An aspartate on a loop, with a phenylalanine beside it and several leucines nearby, is the landmark of this site on a SnoaL-like domain-containing protein from Bacillota. The binder is an antibody Fv, numbered sequentially along each chain. However plausible they look, all structures and binding effects here are computed, not measured.

Target: METSLLPKVIQHFITAANKPDPDAYVNCFSEDAIVHDEGKEWAGKAAISKWSAGHHFSVHITLEPEQHKEHEGETIVAFKVDGDFDKTGLPDPLYLDFYFQLRDDKIKQLAIRLSTGWT

Starting design: VH: QVQLVQSGAEVKKPGASVKVSCKASGYIFFKHTMNWMRQAPGQGLEWMGWINPLFGFTKYADKFQGRVTFTLDTSISTAYMELSRLRSDDTAVYYCARRAGSRGGGLDYWGQGTLVTVSS VL: DVVMTQSPLSLPVTLGQPASISCRSSQSVVQSDGVNVLHWYLQKPGQSPQLLIYKASNRASGVPDRFSGSGSGTDFTLKISRVEAEDVGVYYCMQSVNYRYTFGQGTKLEIK

Predicted starting complex, target first:
């Protein structure tokens, strides 16, 4: 997948996620950003930093972009996800869809969902 | 050092619910699936299911489907098992145990057990 | 469901002698990567179970080398080369294929 077609902030997000660079990752979000993950909300950079430290960086998550699309003002990226987590009962490979809402070249909202298939 | 510390013994009447906690320490909570087992008096071990703490996915043994719910509080590295509509044959010691690493490892650390007594 | 059958269910052993416990599964416990996902636990009197052997033949940390596991597919064996007093308890095999775990009935080891 050609990541140069994504908005710049999302390209920086993917780079920071995989480097890894926690500070650059969090800096992709606006001050009032919200992450929706597992039916929970993490509001503001401080909460997002804590969420990313646990859910992404502590288990060395990598995000391999596979496809993307634009839908109703959102950028949706399908990632192949790997890391140091127990893979029992998960699809192999694991795919997650990240729904980005952008404002002023920052991520305003991010929702994460298990992929149900792209055609 | 890895520890799993469970909540104390419970006495319940038939028809009630019980919620057992399992607090983890000494490891990265998100790395290891948490399993729940029980052991009725004088009986063998029985697997109830697991919860993946990173993604919140669960698997329940068929026998317990519809009566058991696993939940988490990741802020305090704690897993919970709730069993509803209790009956006398639910009297058992309930254990939590984490799964070692990926790739089909065993249950390497166990909680101390929680006795749940259901009496009519 | 995969049914795990242990033999014997009761095992009286003279101190210092070998012991052997069989575990048979109703279906293969070989994972797609070729690994036998069969594990052994010891539950000493009044204690929680503890992992002895994982993936058929690997000793868990701190487990003495007098314990060994062998077998593949559907037939597995736990051996204790020289039984000590501290080995008393109930031994369980467990399979973990297809993310639905089942235990054997247990084998009670006692010193006679």
């Amino acid at each position: 997948m050609e990541t140069s077609l994504l908005p710049k902030v999302i390209q920086h997000f993917i780079t920071a996620a995989n480097k890894p660079d926690p500070d650059a990752y969090v800096n992709c979000f606006s001050e009032d950003a919200i992450v929706h993950d597992e039916g929970k909300e993490w509001a503001g950079k401080a909460a997002i930093s804590k969420w990313s430290a646990g859910h992404h960086f502590s288990v060395h998550i990598t995000l391999e972009p596979e496809q993307h699309k634009e839908h109703e003002g959102e950028t949706i990226v399908a990632f192949k996800v790997d890391g140091d987590f127990d893979k029992t009962g998960l699809p192999d490979p694991l795919y997650l869809d990240f729904y980005f809402q952008l404002r002023d070249d920052k991520i305003k909202q991010l929702a994460i969902r298990l992929s149900t298939g792209w055609t | 050092q890895v520890q799993l510390v469970q909540s104390g013994a419970e006495v319940k009447k038939p028809g009630a619910s019980v919620k057992v906690s399992c607090k983890a320490s000494g490891y990265i909570f998100f790395k290891h699936t948490m399993n729940w087992m029980r052991q009725a008096p004088g009986q063998g071990l029985e697997w109830m299911g697991w919860i993946n703490p990173l993604f919140g996915f669960t698997k329940y043994a068929d026998k317990f489907q519809g009566r058991v719910t696993f939940t988490l509080d990741t802020s305090i590295s704690t897993a919970y098992m709730e069993l509803s509509r209790l009956r006398s044959d639910d009297t058992a010691v309930y254990y939590c145990a984490r799964r070692a690493g990926s790739r089909g490892g065993g249950l390497d650390y166990w909680g101390q057990g929680t006795l749940v007594t259901v009496s009519s | 469901d995969v049914v795990m059958t242990q033999s014997p269910l009761s095992l009286p052993v003279t101190l210092g002698q070998p012991a052997s416990i069989s575990c048979r599964s109703s279906q293969s416990v070989v994972q797609s990567d070729g690994v036998n996902v069969l594990h052994w636990y010891l539950q000493k009197p009044g204690q929680s179970p503890q992992l002895l052997i994982y993936k058929a033949s690997n000793r868990a940390s701190g487990v003495p080398d007098r314990f060994s596991g062998s077998g593949s597919g559907t037939d597995f064996t736990l051996k204790i080369s020289r039984v000590e007093a501290e080995d008393v308890g109930v031994y369980y095999c467990m399979q973990s294929v297809n993310y639905r775990y089942t235990f054997g009935q247990g084998t009670k080891l006692e010193i006679k």

At the outset, heavy-chain Lys31, Thr33, Asn52 and Arg99 surround that aspartate, target Asp86. Heavy-chain Leu54, Phe55 and Phe57 cover a largely hydrophobic patch that includes target Val59, Phe85 and Leu90, while heavy-chain Trp50 and light-chain Tyr99 lie against target Thr88 and Gly89. Each step mutates the working design, the best so far, and is kept only if it improves on it.

Heavy-chain F57L leaves computed binding about the same. Phenylalanine touches target Leu90 and Leu114, whereas leucine reaches only Leu90, so the Leu114 contact seems dispensable. Phe57 stays.

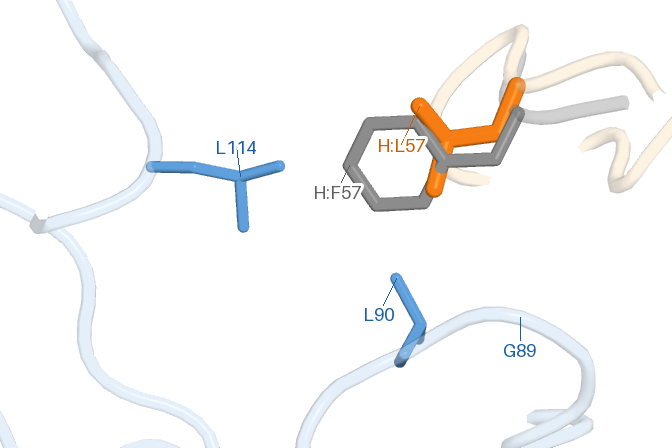
Heavy-chain F57L beside target Gly89, Leu90 and Leu114, with the old side chain gray, the new one orange and the target blue. Only one of the repeated predictions is pictured each time, with dashes for its possible hydrogen bonds; the text follows the consensus of the predictions, so the two can differ.

With heavy-chain F30P, the design is predicted to bind worse. Phenylalanine rests on the target helix at Gly54 and His55; proline only grazes Gly54, Val59 and Phe85, although heavy-chain Thr74 now meets His55. Lost packing or proline's constrained backbone may be responsible.

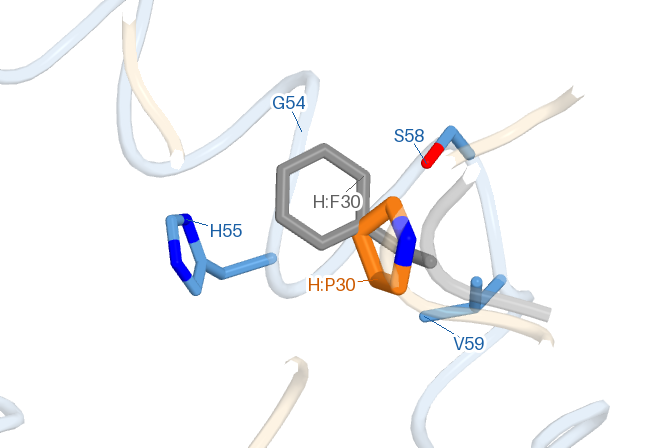
Heavy-chain F30P with target Gly54, His55, Ser58 and Val59.

The next step is heavy-chain R99K/G101L, and computed binding goes up. Lysine keeps arginine's salt bridge to target Asp86 and fits against that residue, giving up a hydrogen bond to Thr88. Leucine contacts target Phe85 and Asp86, where glycine had no lasting contact. Fuller coverage of the loop is a plausible reason, though neither mutation can be credited alone. Both enter the working design.

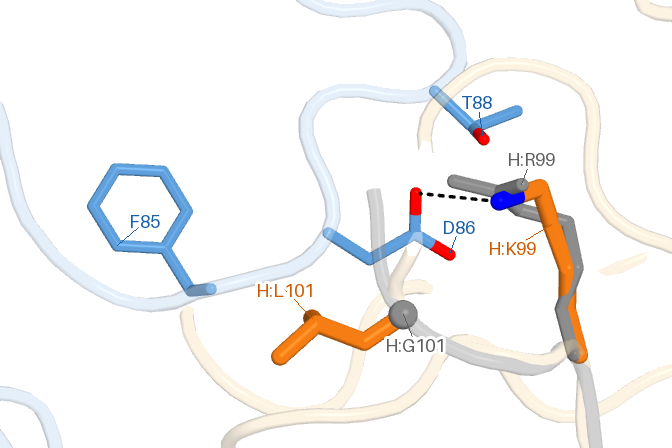
Heavy-chain R99K/G101L with target Phe85, Asp86 and Thr88.

Heavy-chain I28T makes little difference to predicted binding. Isoleucine skims target Ser58 and Val59, and threonine settles against Ser58, apparently too peripheral a contact to matter.

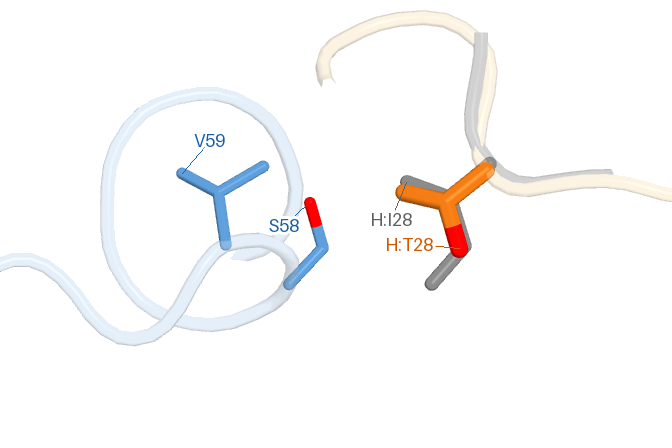
Heavy-chain I28T near target Ser58 and Val59.

After light-chain Y99W, computed binding is essentially unchanged. Either ring lies against target Thr88 and Gly89, so the larger indole finds no new partner, and tyrosine remains.

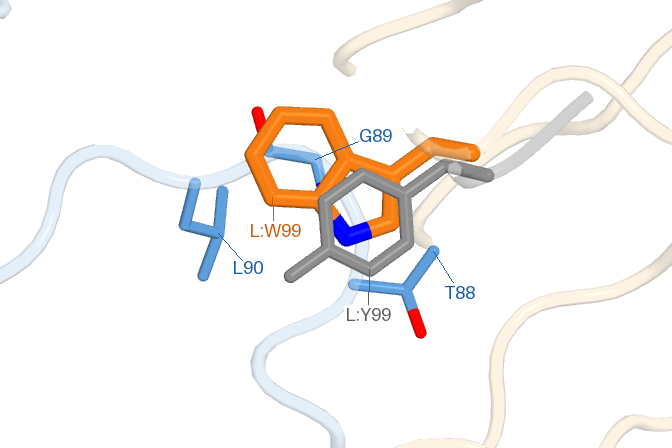
Light-chain Y99W with target Thr88, Gly89 and Leu90.

Heavy-chain F30Y/T33R sends computed binding down. Tyrosine keeps phenylalanine's contacts with target Gly54 and His55. Arginine trades threonine's hydrogen bonds to target Asp86 for a salt bridge, and both touches Thr88 and hydrogen-bonds to its backbone. Heavy-chain Trp50 loses Thr88, while heavy-chain Gly56 gains a backbone hydrogen bond to target Glu38. Arginine may crowd a loop whose charge is already paired, but the two mutations are not separated.

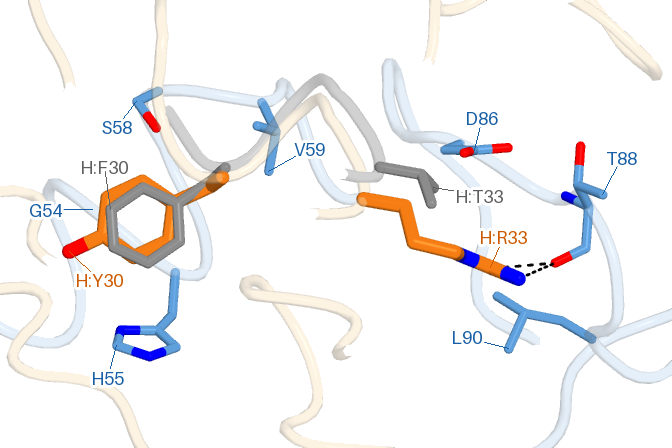
Heavy-chain F30Y/T33R with target residues including Gly54, His55, Asp86 and Thr88.

Heavy-chain F30Q is predicted to bind about as well as the working design. Glutamine holds target Gly54 but releases His55, which heavy-chain Thr74 picks up, and heavy-chain Ile28 closes on target Ser58. Phe30 stays, yet its ring appears optional, suggesting that proline's problem goes beyond losing an aromatic.

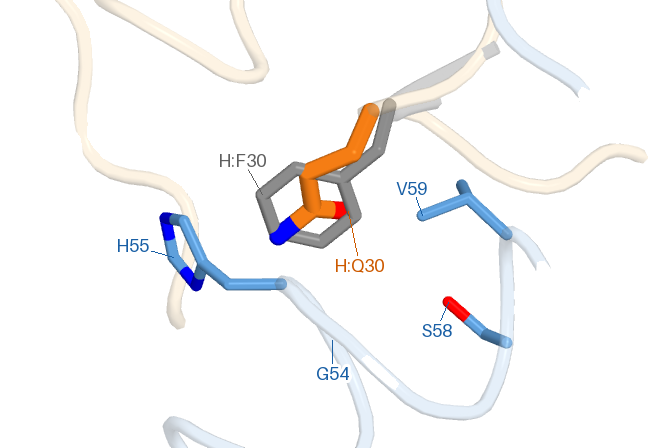
Heavy-chain F30Q with target Gly54, His55, Ser58 and Val59.

For heavy-chain L54W/F57Y, computed binding goes down. Leu54 sits against target His55, Val59 and Phe85; tryptophan hydrogen-bonds to the His55 backbone and spreads over Ile61, Val81, Phe85, Leu90 and Leu94. Tyr57 adds target Gly89 to its predecessor's contacts. Meanwhile heavy-chain Phe55 loses target Phe85 and Leu94 and meets Leu114 instead. The new contacts may come at the price of displacing this well-seated neighbour, and either mutation could contribute.

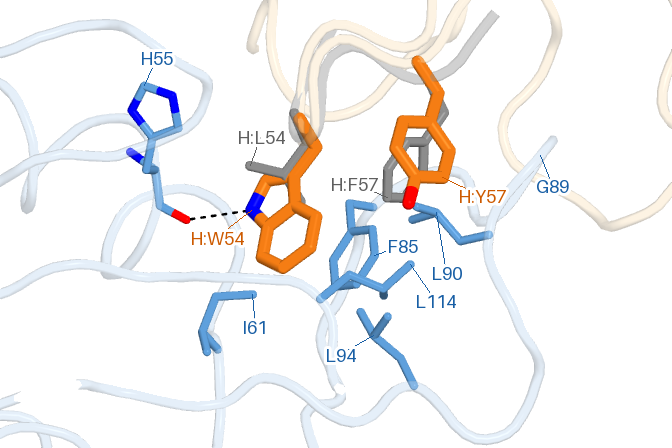
Heavy-chain L54W/F57Y with target residues including His55, Ile61, Phe85, Leu90 and Leu114.

Heavy-chain L101Y holds computed binding roughly level. Tyrosine covers target Phe85 and Asp86 as leucine does, and also reaches Asp84 without evident benefit. Leucine is retained.

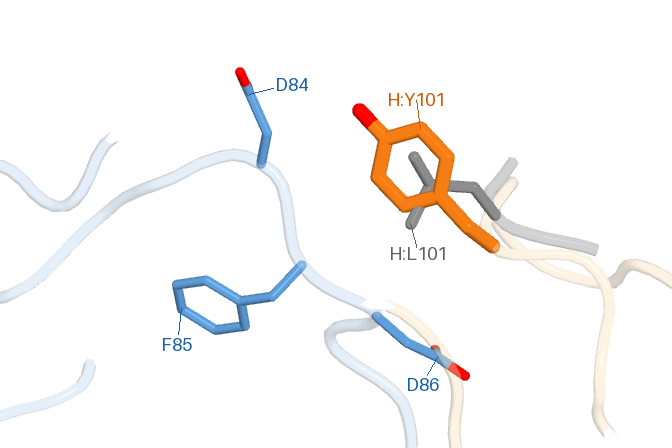
Heavy-chain L101Y with target Asp84, Phe85 and Asp86.

The design carrying heavy-chain N52W/L54Y is predicted to bind far worse. In the working design, Asn52 only brushes target Asp86 and Leu90, and Leu54 contacts target His55, Val59 and Phe85. The mutant cannot be placed reliably on the target, so there are no new contacts to interpret; crowding by two large rings is only a guess.

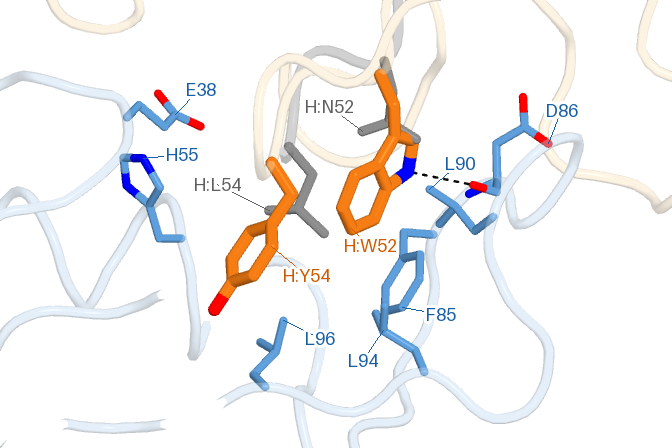
Heavy-chain N52W/L54Y with target residues including His55, Phe85, Asp86 and Leu90.

With heavy-chain T33N, the Fv is predicted to bind better. Asparagine keeps threonine's backbone hydrogen bond and close fit to target Asp86, but drops its other hydrogen bond to that residue. A compact polar group is reasonable beside a carboxylate, though the contacts do not explain the gain. Asn33 joins the working design.

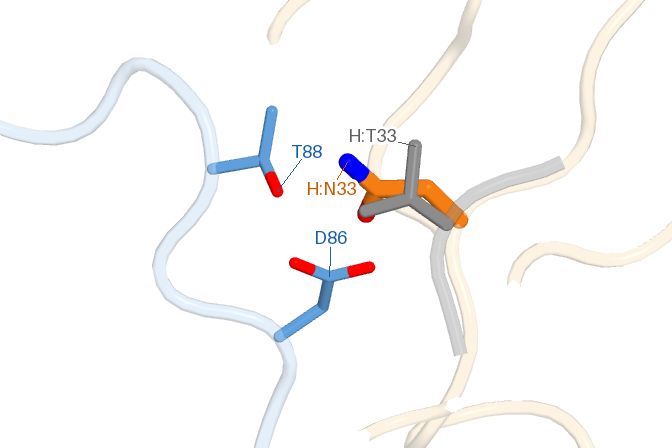
Heavy-chain T33N with target Asp86 and Thr88.

Light-chain V35I/S96N has no appreciable effect on computed binding. Neither position engages the target consistently before or after, and the pair is set aside.

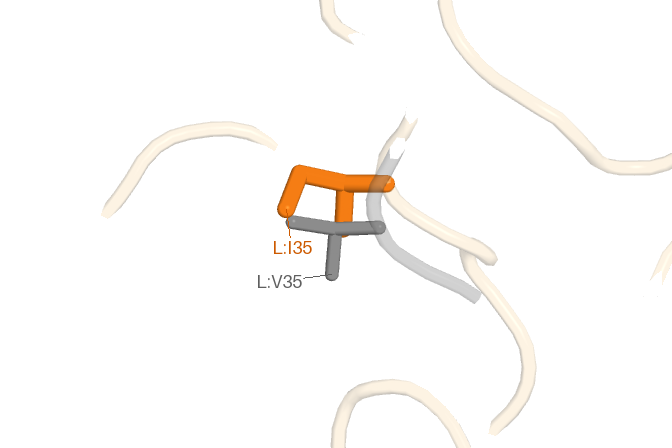
Light-chain V35I, with no target residue near enough to draw.

Heavy-chain I28T, now tried alongside Asn33, again leaves predicted binding about where it was. Here both side chains merely skim target Ser58 and Val59, and isoleucine stays.

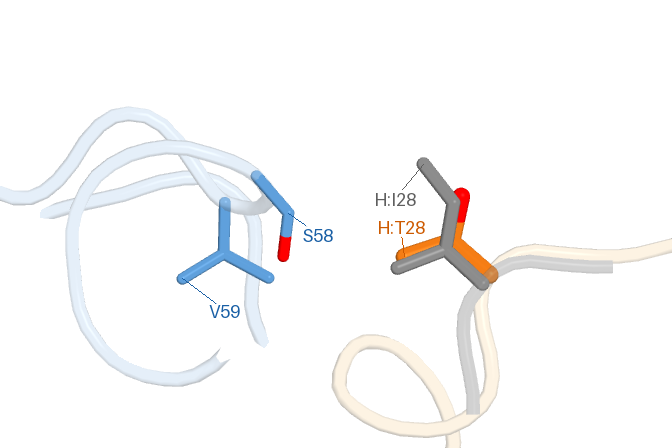
Heavy-chain I28T beside target Ser58 and Val59.

On making heavy-chain L54F, computed binding goes down sharply. Phenylalanine keeps target Val59 and Phe85 but exchanges His55 for Ile61. Heavy-chain Phe55 loses the backbone hydrogen bond it has by now formed with target Glu38, while heavy-chain Lys31 gains a salt bridge to target Asp84. This step isolates position 54, and since every variant with a ring there does worse, leucine's branched shape probably suits the space better.

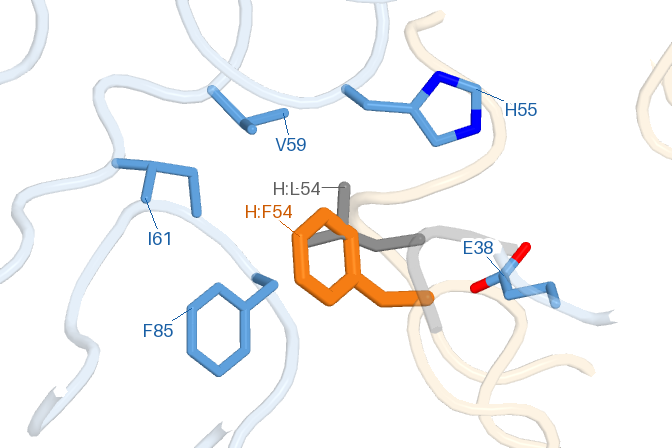
Heavy-chain L54F with target Glu38, His55, Val59, Ile61 and Phe85.

Heavy-chain F55H/L101W is predicted to bind much worse. Phe55 nestles among target Phe85, Leu90, Leu94 and Leu96. Histidine keeps only Leu96 of these, touches Ile112, and hydrogen-bonds to Asp37 instead of Glu38. Trp101 leaves target Phe85 and Asp86 for Asp84, and heavy-chain Lys31 and Leu54 both lose target Val59. A polar ring in a greasy cluster and poorer cover of the loop could each be costly.

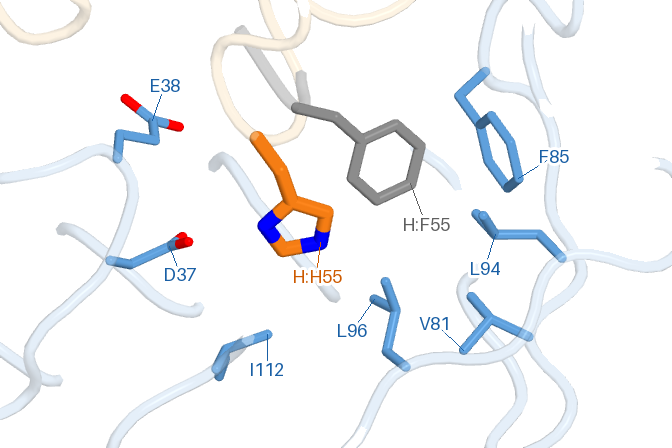
Heavy-chain F55H with target residues including Asp37, Glu38, Phe85, Leu94, Leu96 and Ile112.

The best design overall carries heavy-chain T33N/R99K/G101L. It is predicted to bind far better than the start, with a confidently modelled interface.

Final design: VH: QVQLVQSGAEVKKPGASVKVSCKASGYIFFKHNMNWMRQAPGQGLEWMGWINPLFGFTKYADKFQGRVTFTLDTSISTAYMELSRLRSDDTAVYYCARKALSRGGGLDYWGQGTLVTVSS VL: DVVMTQSPLSLPVTLGQPASISCRSSQSVVQSDGVNVLHWYLQKPGQSPQLLIYKASNRASGVPDRFSGSGSGTDFTLKISRVEAEDVGVYYCMQSVNYRYTFGQGTKLEIK

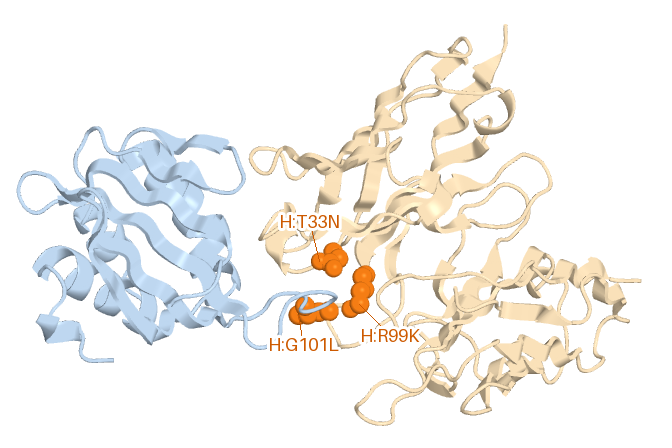
The whole final complex, target pale blue and binder pale orange, with side chains that differ from the start as orange spheres.

The predictions favor a binder that encloses target Asp86 and fills the hydrophobic patch beside it. Around the aspartate, that means backbone hydrogen bonds from heavy-chain positions 31 and 33, with asparagine preferred at 33, and a lysine salt bridge from 99 combined with leucine or tyrosine at 101. On the patch, they favor heavy-chain Leu54 and Phe55, with a hydrophobic residue at 57 reaching target Leu90. Aromatics at heavy-chain 50, never varied, and light-chain 99 cover target Thr88 and Gly89.

They disfavor a ring at heavy-chain 54 and proline at 30. Heavy-chain Arg33, Trp52, His55 and Trp101 are also suspect, though each appears only with a second mutation. Extra contacts alone do not raise computed binding, particularly when they disturb the seating of heavy-chain Leu54 and Phe55.